Mutating a minibinder against a fungal TAF9-like domain protein

A lone tryptophan lay among the many leucines of a mostly helical binding site on the target, an apoptosis-inducing TAF9-like domain 1 family protein from Eurotiomycetidae. The binder was an 84-residue design with three helices. Nothing was measured here: every structure and outcome came from computational prediction.

Target sequence, possibly one domain of the protein: MASNDEDAQGTRKQLKAMLWYTLGNLTREHADLFDTEVTPQFIAGLVEITWAQLETVGQDLEMFANHAGRSTINASDVLLLARRNEGLESILREYNDSLEAEREKRASSKNKQ

Starting binder: SERLYLEFLARLFGKNLEEILSPFVARAFTLIKEFRRKARESGGGDDDDVEELFAKIRQSLESALIIFAFKAIEEYDEYVRRRR

Structure prediction before any mutation:
Amino acid sequence: MASNDEDAQGTRKQLKAMLWYTLGNLTREHADLFDTEVTPQFIAGLVEITWAQLETVGQDLEMFANHAGRSTINASDVLLLARRNEGLESILREYNDSLEAEREKRASSKNKQ
Amino acid sequence: SERLYLEFLARLFGKNLEEILSPFVARAFTLIKEFRRKARESGGGDDDDVEELFAKIRQSLESALIIFAFKAIEEYDEYVRRRR
């Protein structure tokens, strides 16, 4: 299904607005709990850093899926993102291998070495 | 295309944006609290200490996003596989 640039641009604006609203509320709540004043510049910076990271993660996952000839992001794409965090990658990879082993058993595939 | 990643983000946001961000924000304020305490007790707070604080905050954000993305995708993959 194709969509035009205006739909994508509108979606992007909506998502960023949701981020501003949610992160702003959470930040204000935690600042109150810690009896701490945070500058508007810090809040804006946190929002921009978070949005940039979200976009980078999403674009990387899309690129990984496309490189594999897929139009769907899957768990293997996320494992590639985790490659820089060895503890996290190890946990996610072990979990993913367990799920794949279960699938192979149901498919009656040969697991001979 | 750009549309695949926006669809992914919309799904994350539509279901659990607060769930993704709440632990990140909590961790960020914990790190800020420790930074301020260290500065009061030892005169810290120079540029290197500030940079270390932001690096830890950024790392916490990356970890939170990766964990949530994996859970969201794994949930979908399990749902699809159950129909088989």

Each mutant was made from, and compared with, the best binder so far, called the baseline. All mutations were in the binder.

S1V+R3E+I66V changed S1, which grazed target E62, R3 in helix 1, which touched target A8, and I66 in helix 3, which lay against target L81 and L88. Predicted affinity fell. V1 made no lasting contact, E3 added a salt bridge to target R12, and V66 kept only L88. Lost hydrophobic packing may have outweighed the new charge pair, though the mutations were not separated.

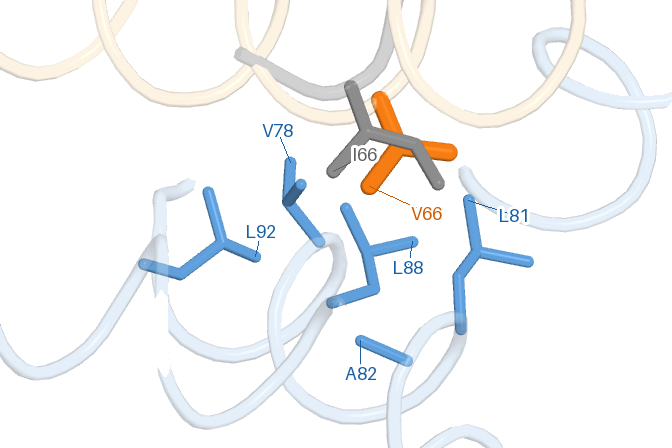
I66V near target L81, A82 and L88, with the old side chain gray, the new one orange and target residues blue. In every panel, a dashed line is a polar contact in that particular model; the text follows the consensus of the predictions, so the two can differ.

Y5R replaced a helix 1 tyrosine that hydrogen-bonded to target E55 and E62 and lay across G58 and Q59. Predicted binding hardly moved. The arginine kept G58 and Q59 but approached the like charge of target R12, while binder E2 gained a salt bridge to R12, perhaps compensating.

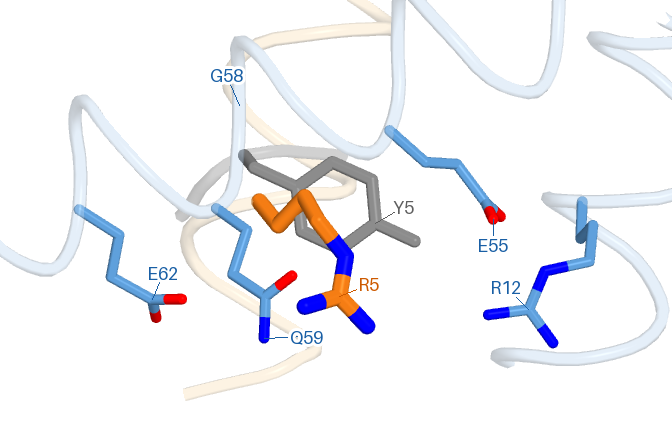
Y5R with target R12, E55, G58, Q59 and E62.

F54Y added a hydroxyl to a helix 3 ring that had no stable contact with the target. Predicted affinity stayed level. The tyrosine found no partner either, which probably explains the indifference.

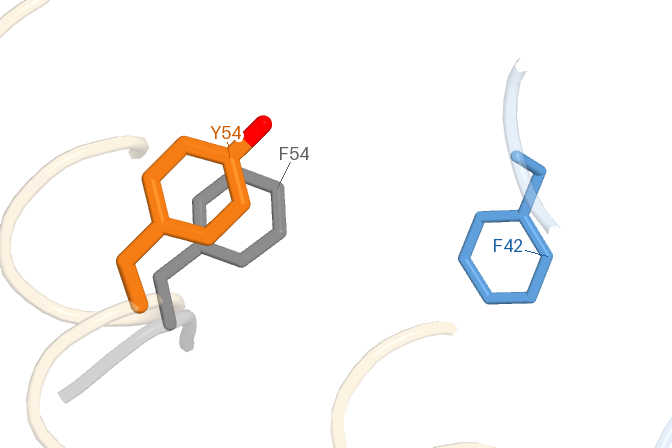
F54Y with target F42.

L21I+V25Y+I67T altered L21 and V25 in helix 2, the former touching target L23 and the latter L26 and H30, along with I67 in helix 3, which touched target L88. The mutant was predicted to impair binding. I21 spread onto target L19 and L26, and Y25 reached target L23 and L46, but binder F24 and F29 lost contacts and T67 only grazed the target. The bulky tyrosine may have displaced its neighbours, and threonine may have suited the leucine surface poorly.

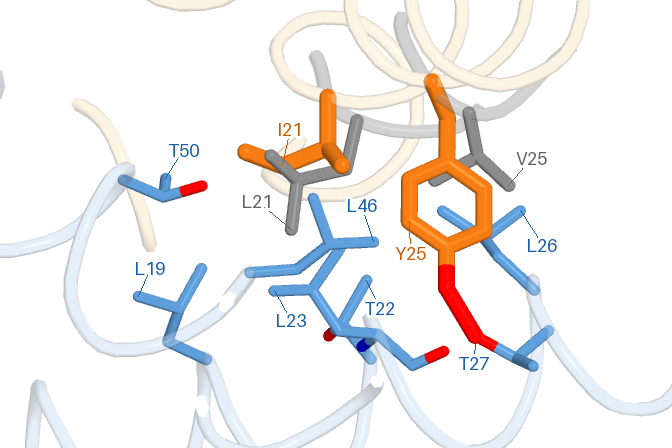
V25Y and L21I with target L19, L23, L26 and L46.

L4H replaced a helix 1 leucine that rested against target E62, S71 and I73. There was little change in predicted binding. The histidine merely brushed E62, suggesting that this packing near the binder's end contributed little.

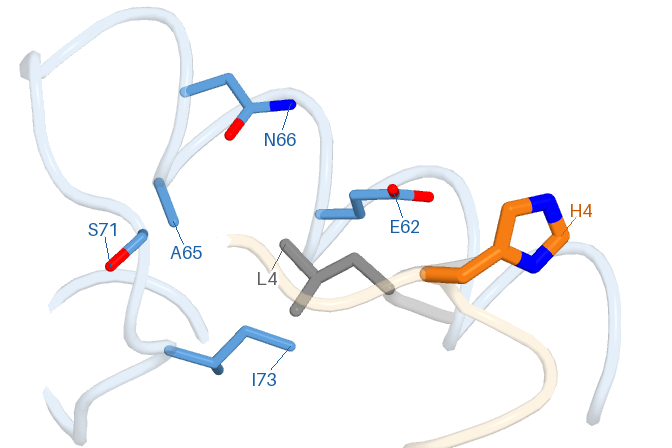
L4H with target E62, S71 and I73.

E2L+F70L+I73A changed E2 in helix 1, barely in reach of target E62, and two helix 3 residues. F70 sat among target A75, V78, L79, L92, Y95 and N96, and binder I73 touched target N74 and A75. Predicted affinity was about the same. L2 grazed target A8, L70 kept only A75, V78 and Y95, and A73 kept N74. Binder Y76 and D77 newly met target T72 and N74, respectively, possibly offsetting the loss of the ring.

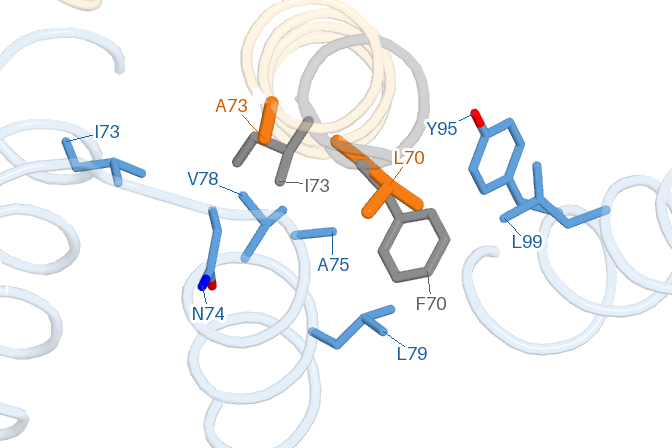
F70L and I73A with target N74, A75, V78, L79 and Y95.

S63A removed a helix 3 hydroxyl at the fringe of target N85 and L88. The mutation was predicted to be neutral for binding. Alanine only skimmed L88, so neither side chain seemed to matter much.

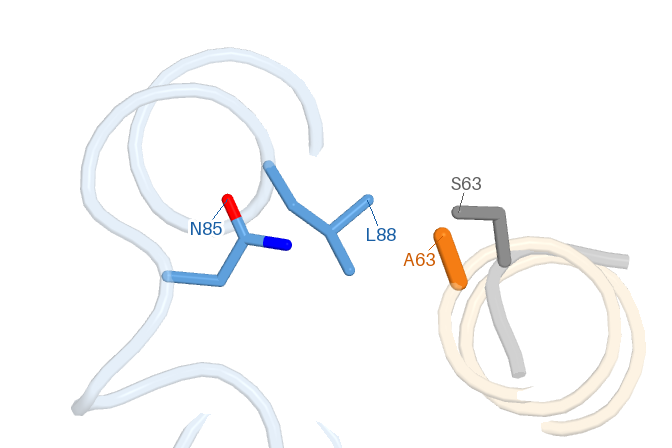
S63A with target N85 and L88.

R3S+Y5R+L65I replaced R3, beside target A8, Y5, on the target helix from E55 to E62, and L65 in helix 3, against target Q53 and L54. Predicted binding held steady. S3 left A8, R5 lost E55 but formed a salt bridge with E62, and I65 added target V57. These gains may have been cancelled by the lost hydrogen bonds and the nearness of R5 to target R12.

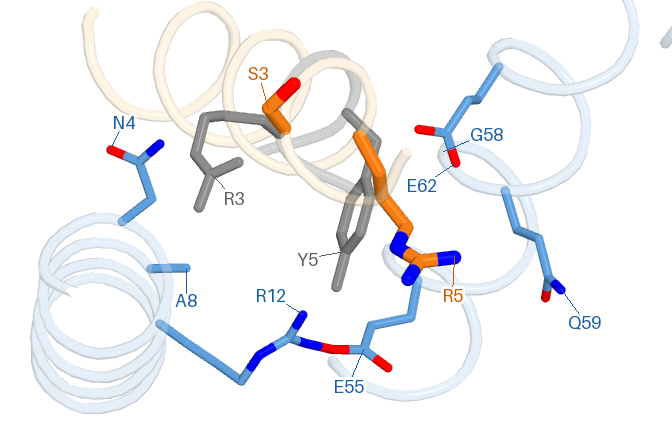
Y5R and R3S with target A8, R12, E55 and E62.

L17M+E18R+D77R involved L17 in helix 2, against target M18, L19 and T22, its neighbour E18, against target L26, and D77 in helix 3, which grazed target N74. Predicted affinity barely shifted. M17 matched the leucine's contacts, R18 formed a salt bridge with target E29, and R77 formed one with target E100. R77 also approached target R103, and that repulsion, or the modest value of exposed charge pairs, may explain the lack of gain.

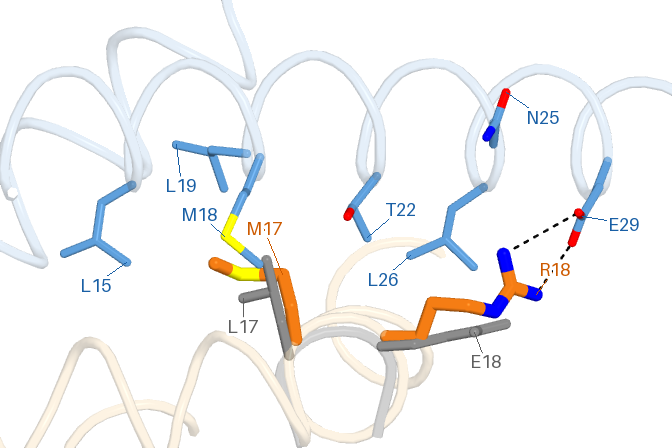
L17M and E18R with target M18, L19, T22, L26 and E29.

I73A, now alone, shortened the helix 3 isoleucine that touched target N74 and A75. Predicted affinity rose, and this mutant became the baseline. Alanine kept N74, and binder Y76 settled against target T72. The smaller side chain probably let helix 3 fit more closely along this target loop. In the earlier triple mutant, E2L or F70L had presumably masked the benefit.

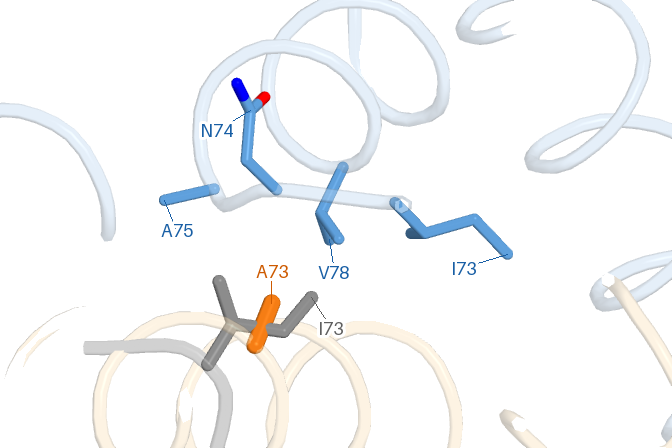
I73A with target I73, N74, A75 and V78.

L61M+E78L+R81K lay wholly in helix 3. Binder L61 touched target I49, T50 and Q53, E78 formed a salt bridge with target R103, and R81 lay against that same arginine. The combination was predicted to impair binding. M61 lost I49, and neither L78 nor K81 held on to the target. The broken salt bridge and the poorer packing were both plausible causes.

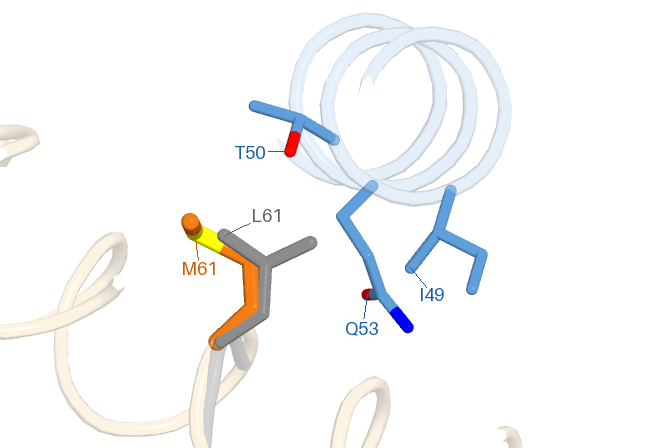
L61M with target I49, T50 and Q53.

S22A+R58Q+F70L changed S22 in helix 2, which skimmed target L26 and H30, R58 in helix 3, which skimmed target I49, and F70, in its pocket around target V78 and Y95. Predicted affinity dropped. A22 and Q58 remained marginal, while L70 lost target L79 and N96. A less well filled pocket may have contributed, although F70L was not tested alone.

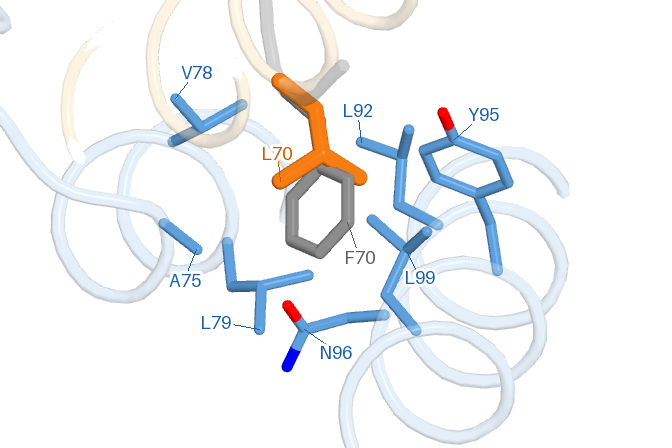
F70L with target V78, L79, L92, Y95 and N96.

A69Q put a longer, polar side chain in place of a helix 3 alanine that faced target V78. This was predicted to impair binding. Glutamine still touched V78, but contacts shifted elsewhere: binder Y5 moved from target Q59 toward L54, binder L6 lost target R12, and binder L61 lost target Q53. The hydrophobic space probably could not take glutamine without disturbing the helices.

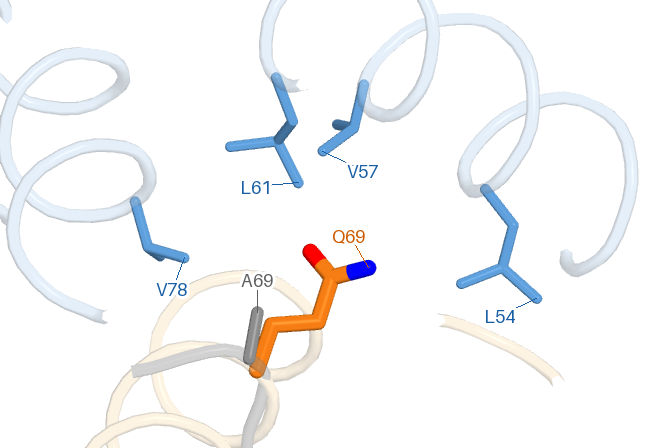
A69Q with target L54, V57, L61 and V78.

I32T+I57L+E74R changed I32 in helix 2, against target F42, and two helix 3 residues. I57 grazed target L46, while E74 touched target L99 and paired with R103 but lay near the like charge of E100. The mutant was predicted to improve binding, and all three mutations entered the baseline. T32 kept F42 and L57 reached target I49. R74 kept L99, added target A75, hydrogen-bonded to N96 and formed a salt bridge with E100, though R103 stayed close. That network was a likely contributor, but its effect was not isolated.

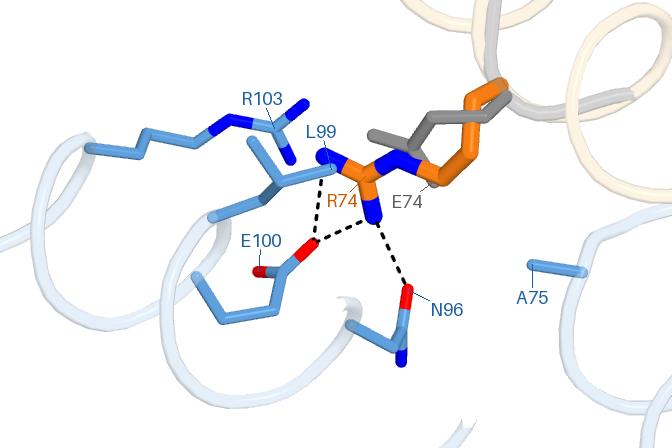
E74R with target A75, N96, L99, E100 and R103.

A26E placed an acid on helix 2 where alanine had just reached target H30. Predicted affinity was essentially unchanged. Glutamate made equally faint contact, consistent with an exposed position on the rim.

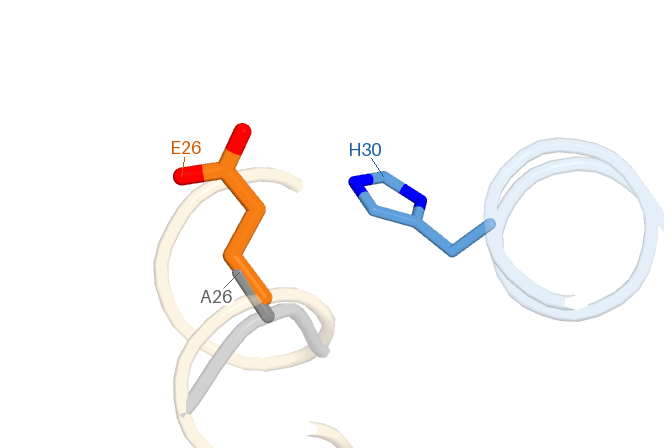
A26E with target H30.

Y5R+A10I+F70L replaced Y5, hydrogen-bonded to target E55 and E62, A10 in helix 1, which brushed target L15, and F70 in its pocket. Binding was predicted to stay about the same. R5 formed a salt bridge with E62, I10 met target T11, and L70 again lost target L79 and N96. New packing of binder L17 on target M18 and binder I66 on target L81 may have helped balance that loss.

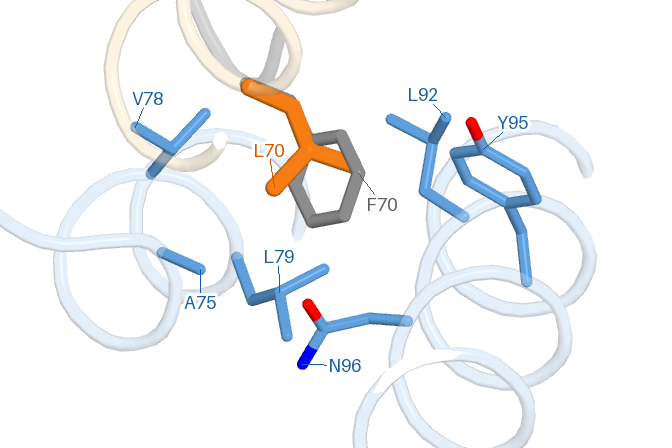
F70L with target A75, V78, L79, L92, Y95 and N96.

L12M+A26L+F29L altered L12 in helix 1, which grazed target L54, A26, at the edge of target H30, and F29 in helix 2, which lay among target T27, H30, A31, T36, V38 and F42. No clear change in predicted affinity followed. M12 stayed peripheral, and L29 covered a smaller patch of target H30, F34 and F42. Binder L26 now leaned on H30 and F34, perhaps making up for the missing ring.

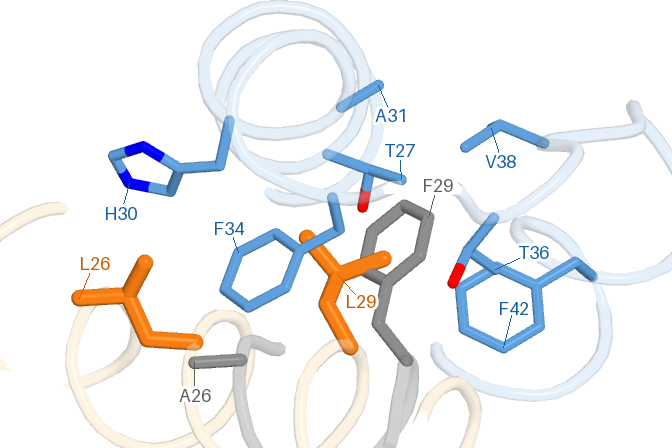
F29L and A26L with target T27, H30, F34 and F42.

R3S+Y5R+I20M replaced R3, then hydrogen-bonded to target N4, Y5, still bonded to target E55 and E62, and I20 in helix 2, which had no lasting target contact. Predicted affinity rose, making this the new baseline. Neither S3 nor M20 engaged the target, while R5 lay along G58 and Q59 and formed a salt bridge with E62. Binder L17 gained target M18, and binder R58 gained target Q53. Since R3S+Y5R had been neutral alongside L65I on an earlier baseline, M20 or the changed background may have mattered; the contacts did not settle the cause.

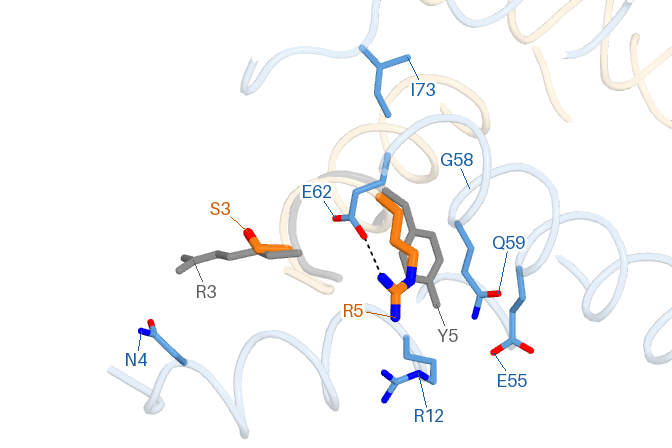
Y5R and R3S with target N4, E55, G58, Q59 and E62.

S1Y+F13Y+A69V enlarged the terminal S1, which grazed target E62, F13 in helix 1, set against target L15, M18 and L54, and A69, facing target V78. Predicted affinity fell sharply. Y1 found no partner, Y13 hydrogen-bonded to the backbone of L15 but lost L54, and V69 kept V78. Binder L17 also lost target M18 and L19. A hydroxyl in a hydrophobic cluster, crowding at position 69, or both could have been responsible.

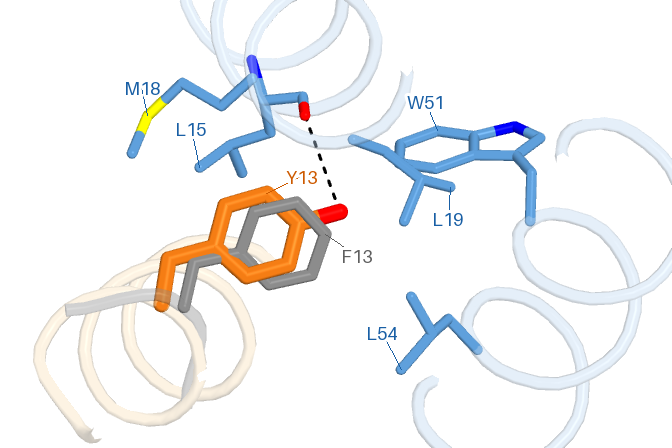
F13Y with target L15, M18, L19, W51 and L54.

The best design overall carried R3S+Y5R+I20M+I32T+I57L+I73A+E74R. It was predicted to bind far better than the start, and its interface was modelled with confidence.

Final binder: SESLRLEFLARLFGKNLEEMLSPFVARAFTLTKEFRRKARESGGGDDDDVEELFAKLRQSLESALIIFAFKAAREYDEYVRRRR

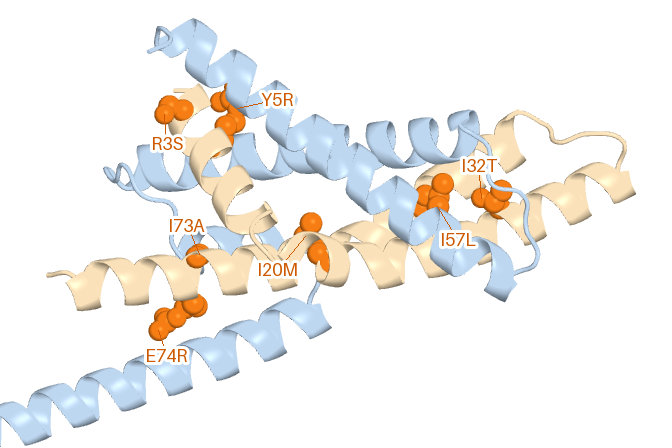
The final complex, with the target pale blue, the binder pale orange and side chains that differ from the start as orange spheres.

Overall, the predictions favored a broad hydrophobic face across all three binder helices. F8, L9 and F13 covered target L61, L54 and L15; L17, L21, V25 and F29 followed the target helix from M18 to F34; and binder L57, L61 and L65 lined the target from I49 to L54. I66 and I67 met target L88, and F70 filled the pocket by target Y95, where leucine never featured in an improved mutant. Alanine was preferred at binder position 73, beside the target loop, and at 69, against target V78.

Around that core, the favored design had arginines at 5 and 74 opposite target E62 and E100, and acids at 77 and 78 opposite target R103, although added salt bridges did not reliably raise predicted affinity. Binder positions 4, 26, 54 and 63 tolerated the substitutions tried. The predictions argued most directly against a long polar residue at 69. With less certainty, because the mutations came in groups, they also disfavored tyrosine at 13 or 25, smaller side chains at 66 or 67, methionine at 61 and loss of the acid at 78.